# Exploring a minibinder for a NodB homology domain-containing protein

The target is a NodB homology domain-containing protein from Actinomycetes.

Target sequence: MSHAGTAPMPLILMYHSVDHYTEDPHLVTVTPQRFQRQMDWLRARGWRGVSVGELLEAQERGAARGLVGLTFDDGYADFAEHVVPTLQRVGFTGTVFVVAGEIGATNRWDTGPRKALMTTAQLRAVAAAGMEVGCHGDRHLSLPGTDAAALDDELNTSRDTLQNLLQRPVTGFAYPYGHAGEREIAAVRDAGYGYACAIRPERAGAHALARTYVGDRDHRLRLRAKVARHQWEWKVRV

Starting binder: MKKDIEIKQLKKGVYEFFSKEEGIVLIVSNGKIYAFKFDDDKDDVTLIMSDDDNSPESHEKFFKEYPDFKELYEEVK

Co-folded model of the target and the binder:
Amino acid sequence: MSHAGTAPMPLILMYHSVDHYTEDPHLVTVTPQRFQRQMDWLRARGWRGVSVGELLEAQERGAARGLVGLTFDDGYADFAEHVVPTLQRVGFTGTVFVVAGEIGATNRWDTGPRKALMTTAQLRAVAAAGMEVGCHGDRHLSLPGTDAAALDDELNTSRDTLQNLLQRPVTGFAYPYGHAGEREIAAVRDAGYGYACAIRPERAGAHALARTYVGDRDHRLRLRAKVARHQWEWKVRV
Amino acid sequence: MKKDIEIKQLKKGVYEFFSKEEGIVLIVSNGKIYAFKFDDDKDDVTLIMSDDDNSPESHEKFFKEYPDFKELYEEVK
């Protein structure tokens, strides 16, 4: 069961916010009802939603069959309010990637409607509930445009903040906007992250994991197609 | 005639095909075709054949536009 010199790529889905909305100019929101149906669909088809950390550990043991990584970028408060209760009801876990410098604040990096980010208390609660907390930078900067000092803050200062708050290791990173060149991938690896999530990286690997966006229009058929496309494009072992 | 189309049997009578060049996922189930076309620039997917469109005429139109799938479909239908 070997592929010459490449690790198998996992199946990972990318969410941001799960909440009610009237405006969603950046296409980052799935309603709670839609999310519930998407989770029910996954379970009905024999998938088990897990954190990326769990998925990668299972992959090392040859036990990743039927697992799908569930990831949620930015650290919106609705992760604690809507996502965790839904995941718990279906027996799933997931990973939330948190913008460390904006804990308790709002999504200041986007124009349009303000969305609350998790407080310290909510972060601790979702971690205690069995969710993985990963790092999404300090200020949600696009990393390729940063100088070395800013890059260091986005990778190391941010992780230190999260680890101090949680008193747990933070092993995963997700690139804001999915933007990562060779410099940023090397920097994340050299900083000691065990993995990093992109979106559609030019070259996938442990520090540039591919993820498939899931939105509020993704009914059963569209979600099936997105999962299939991910599996084929990234050669995910099924 | 084949353009690097990947094939997988999902279960008895159900097949999945992927063309990276066309950006298409095709699922064949009991002779029916479900076809999805991806547009990476818009991060979007379009359902271009579904349960309601599986007439012989719709199949003919689909294979006229995407001929590389026809031989593969005939092998598994």

All structures and binding effects here are computed, and none of these binders has been made or tested.

## 1. What do E6K, G23N and V45P do?

The binder's E6 lies against target W232, G23 has no steady contact, and V45 meets target R222 through packing and a backbone hydrogen bond.

Predicted binding improves, and this mutant becomes the working design. K6 keeps the W232 contact, N23 brushes R229, and P45 grazes R222 and K226 without the hydrogen bond. Binder K8 leaves W232, while L10 reaches R224 and D44 gains a salt bridge to K226, though it nears the like-charged D218. These new contacts may help, but no substitution can be credited alone.

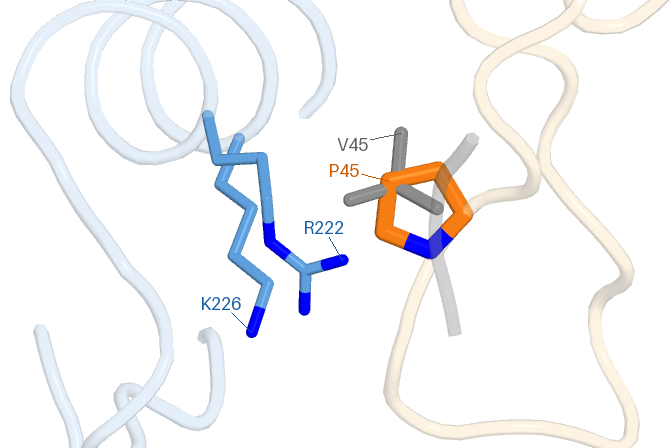
V45P by target R222 and K226, with the old side chain gray, the new one orange and target residues blue. Each close-up shows one of several predicted models, with close polar atoms joined by dashes; only those that persist from model to model count as bonds in the text.

## 2. What about F36H, F38L and D44N?

On one binder strand, F36 covers target L221, R222 and A225, and F38 covers A225, K226 and R229. D44 forms salt bridges with R222 and K226.

The mutant ranks far worse and cannot be placed reliably on the target. Losing hydrophobic surface and a complementary charge could both contribute.

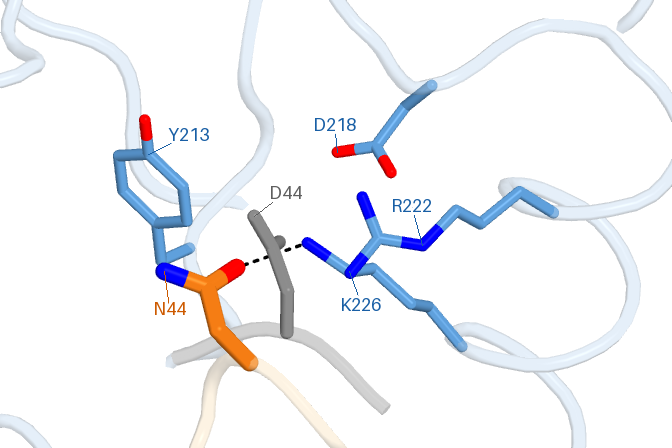
D44N with target Y213, D218, R222 and K226.

## 3. How does E16Y fare with Y34E?

Binder E16 touches target A228 and hydrogen-bonds to W232, while Y34 rests on L221.

Predicted binding is greatly reduced, and the binding mode is uncertain. Tyrosine may crowd position 16, or glutamate may suit the nonpolar L221 poorly.

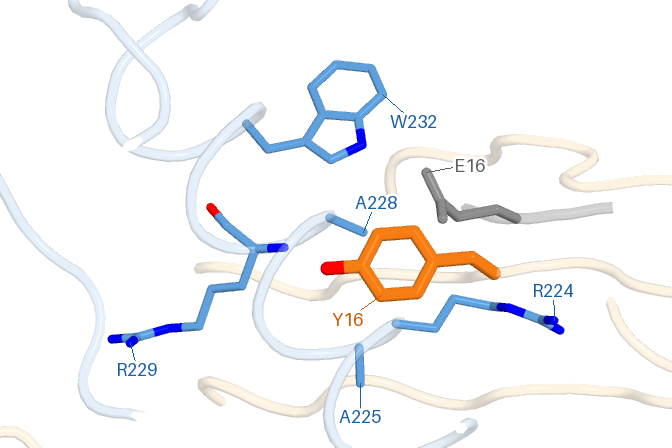
E16Y with target R224, A225, A228, R229 and W232.

## 4. What follows from V25A, F38Y and D43N?

Binder V25 sits against target A225, A228 and R229, beside F38. D43 contacts target Y213.

This is a much poorer predicted binder, with no dependable placement. Alanine may leave a gap over the target's small alanines, and the tyrosine hydroxyl may be hard to accommodate.

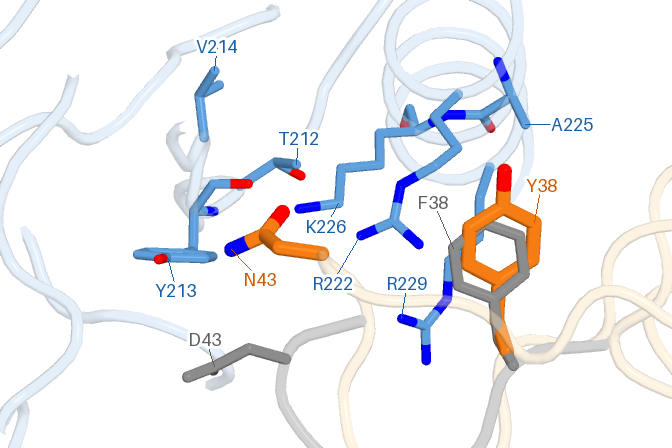
F38Y and D43N, overlaid on the earlier pose, with target T212, Y213, V214, R222, A225, K226 and R229.

## 5. What happens with L10N, N23K and F38I?

Binder L10 leans on target R224, N23 skims R229, and F38 spans A225, K226 and R229.

The combination is computed to be highly unfavorable, leaving the contacts unresolved. Branched isoleucine may not replace a flat ring, and lysine brings positive charge toward R229.

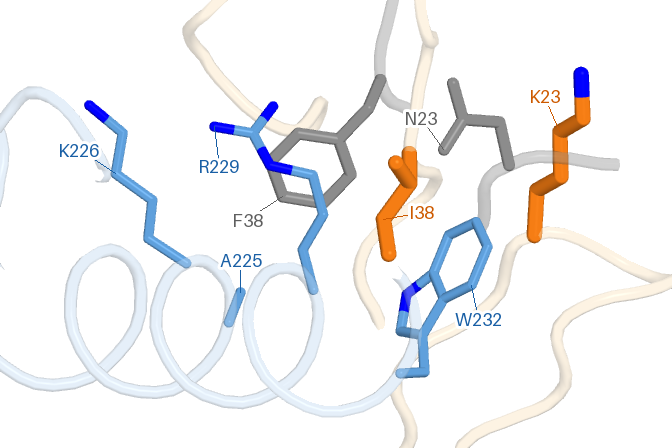
F38I and N23K with target A225, K226, R229 and W232.

## 6. And K6L, F36L and F38L?

Binder K6 touches target W232, and the two phenylalanines cover the helix from L221 to R229.

The mutant is predicted to bind far more weakly, in no well-defined orientation. Leucine is still hydrophobic, so ring size and shape may matter, although K6L could contribute.

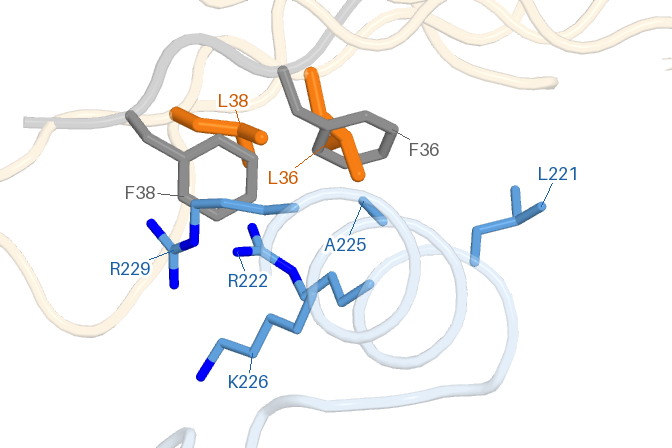
F36L and F38L with target L221, R222, A225, K226 and R229.

## 7. What if E16Y comes with Y34L?

The same binder positions change as in mutant 3: E16, by target A228 and W232, and Y34, by L221.

It ranks much worse and yields no trustworthy complex. Leucine should suit L221, so suspicion falls on the shared E16Y, though it is never tried alone.

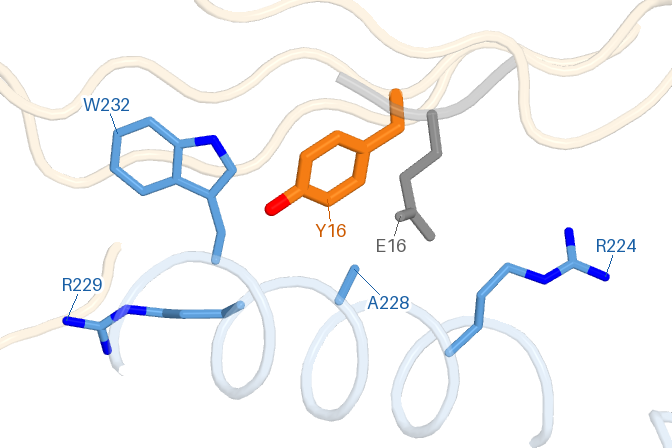
E16Y with target R224, A228, R229 and W232.

## 8. What is the effect of Y34T and D41N?

Binder Y34 contacts target L221, while D41, in a loop, has no lasting partner on the target.

This is a better predicted binder and becomes the working design. T34 still touches L221, so a ring appears unnecessary there, and N41 remains unengaged. The contacts do not explain the gain.

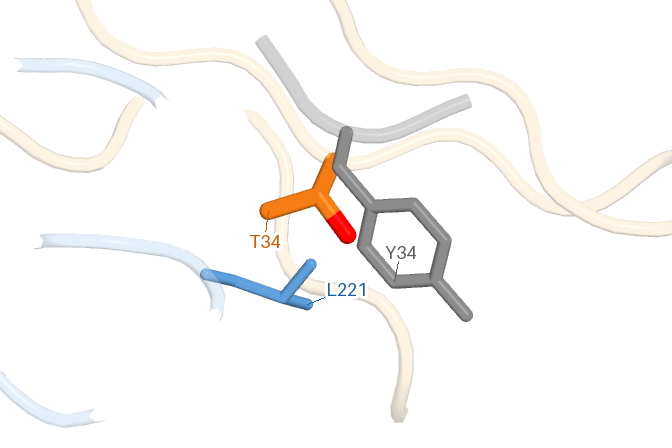
Y34T beside target L221.

## 9. Where do F18Y and P45D lead?

Binder F18 lies against target R229 and W232, and P45 lightly touches R222 and K226.

Predicted binding drops sharply. Y18 retains both contacts, and N23 gains a hydrogen bond to R229. D45 forms a salt bridge with R222 but approaches target D218, while binder D44 moves from D218 and stops packing against R222. The hydroxyl or the rearranged loop may cost more than the new bonds return.

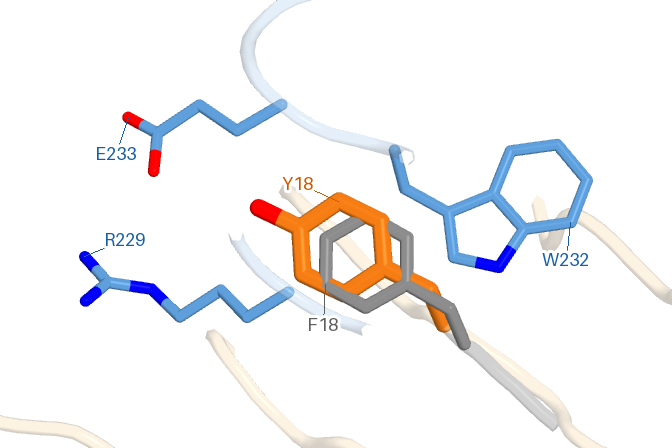
F18Y with target R229, W232 and E233.

## 10. How do F18K, F36T and D43V perform?

Binder F18 meets target R229 and W232, F36 meets L221, R222 and A225, and D43 meets Y213.

The mutant ranks far worse, with its position undetermined. Two rings are lost, and lysine may be repelled by R229.

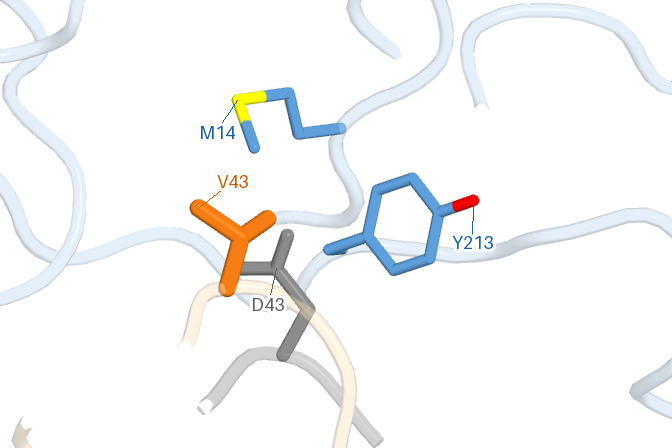
D43V with target M14 and Y213.

## 11. What comes of K20Q, F38E and D51E?

Binder K20 makes no stable contact, F38 covers target A225, K226 and R229, and D51 just reaches L221.

Predicted binding is much reduced, and no reliable arrangement emerges. Despite the positive charges nearby, glutamate probably cannot replace the ring's packing over A225, though it is not the only change.

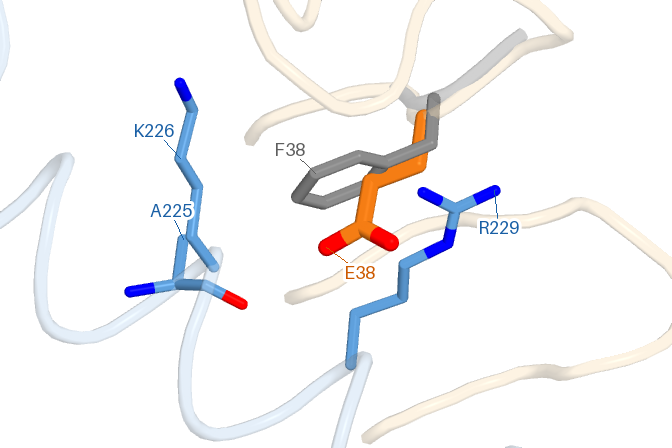
F38E, overlaid on the earlier pose, with target A225, K226 and R229.

## 12. What about F18L, D43E and P45R?

Binder F18 rests against target R229 and W232, D43 against Y213, and P45 lightly against R222 and K226.

These substitutions are computed to be strongly unfavorable, and the docking is uncertain. Leucine offers W232 less surface, and arginine may be repelled by R222 and K226.

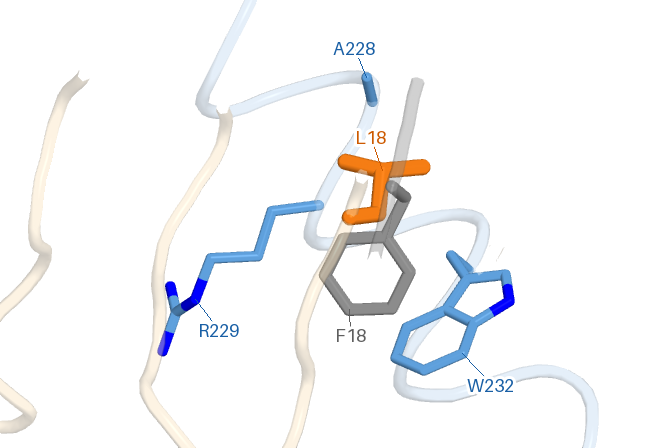
F18L with target A228, R229 and W232.

## 13. What do I27M and F36N change?

Binder I27 contacts target L221 and R224, next to F36 on L221, R222 and A225.

The mutant is a far poorer predicted binder. M27 keeps only R224, N36 keeps only A225, and binder L10 loses R224. Both substitutions withdraw from L221, which plausibly explains the drop.

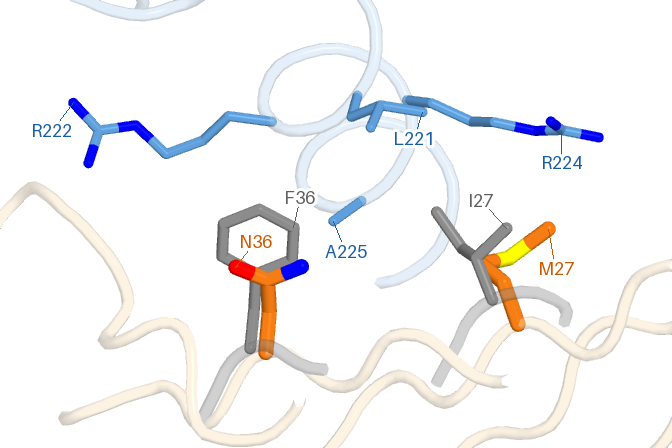
F36N and I27M with target L221, R222, R224 and A225.

## 14. How do E16D and F36D fare?

In the working design, E16 has a salt bridge to target R224, touches A228 and hydrogen-bonds to W232. F36 covers L221, R222 and A225.

The mutant is predicted to bind more weakly. D16 keeps R224 and A228 but loses W232, D36 touches only A225, and binder V25 leaves A228. Reduced nonpolar contact is a likely cause.

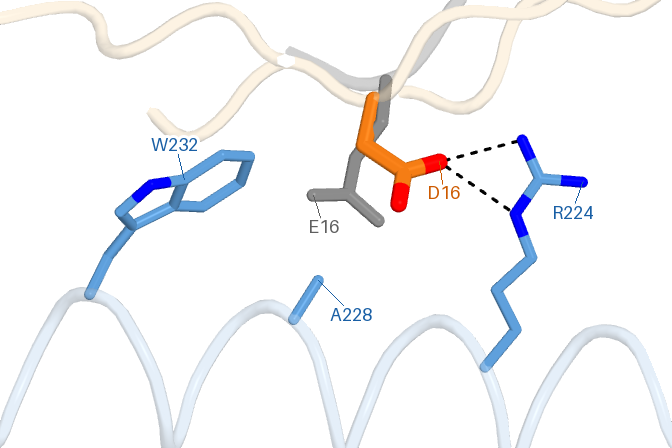
E16D with target R224, A228 and W232.

## 15. What results from F38L and D39E?

Binder F38 lies over target A225, K226 and R229, while D39 only grazes R229.

The pair ranks much worse, without a credible bound structure. Since D39E is a mild change at the periphery, the missing ring is the likelier cause.

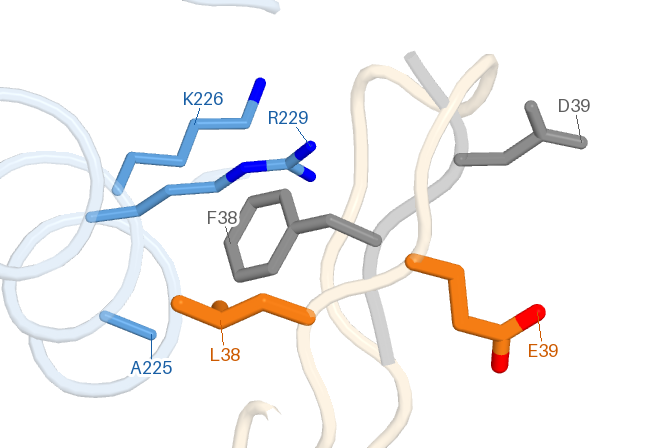
F38L and D39E with target A225, K226 and R229.

## 16. What if E16D comes with I27L?

Binder E16 engages target R224, A228 and W232, and I27 touches L221 and R224.

The mutant is predicted to bind more tightly and becomes the working design. D16 keeps its salt bridge and A228 contact but loses W232, and L27 adds A225. Binder V25 leaves A228, while S29 and the backbones of Y15 and V28 gain hydrogen bonds to R224. Together, the substitutions may let this arginine settle against the binder's sheet. E16D also appears in mutant 14, which points to F36D as the liability there.

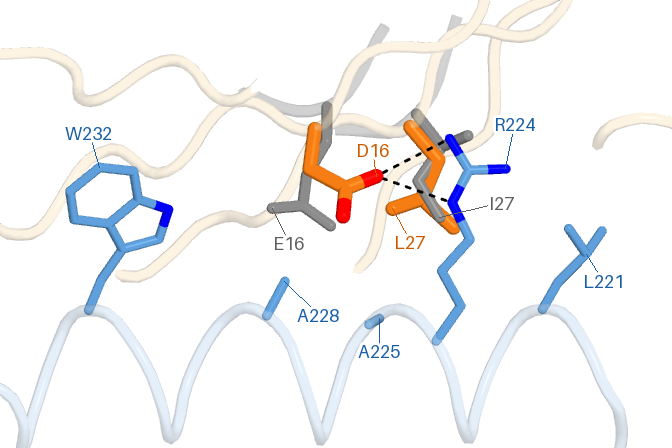
I27L and E16D with target L221, R224, A225, A228 and W232.

## What does this target want from a binder?

The best design overall is mutant 16, which carries E6K, E16D, G23N, I27L, Y34T, D41N and V45P. It ranks far better than the start, and its interface is predicted with confidence.

Final binder: MKKDIKIKQLKKGVYDFFSKEENIVLLVSNGKITAFKFDDNKDDPTLIMSDDDNSPESHEKFFKEYPDFKELYEEVK

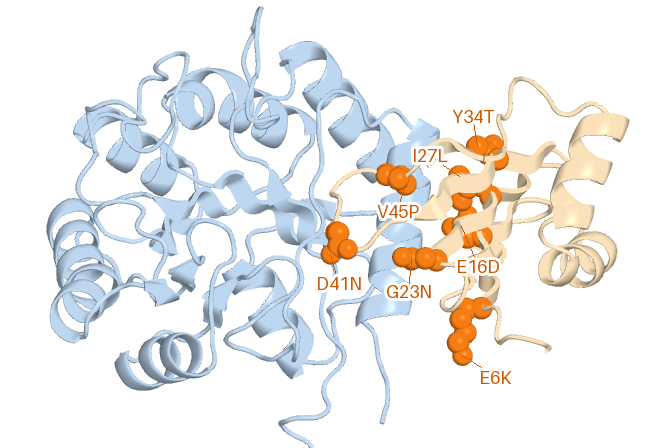
The final complex, with the target pale blue, the binder pale orange and side chains changed from the start as orange spheres.

The predictions favor a hydrophobic sheet laid against the target's helical surface from L221 to W232. Binder F18, F36 and F38 appear to need phenylalanine: every mutant replacing one ranks lower, though always alongside other substitutions. Aliphatic V25 and L27 fill in around target A225.

Around this core, the predictions favor acidic binder residues facing the target's basic ones: D16 with R224, D40 with R200 and R229, and D44 with R222 and K226. Hydrogen bonds from the sheet further hold R224, while binder positions 6 and 34 tolerate lysine and threonine.

The predictions argue against smaller or more polar replacements for the phenylalanines and, more tentatively, against tyrosine at binder position 16 or a charge at 45.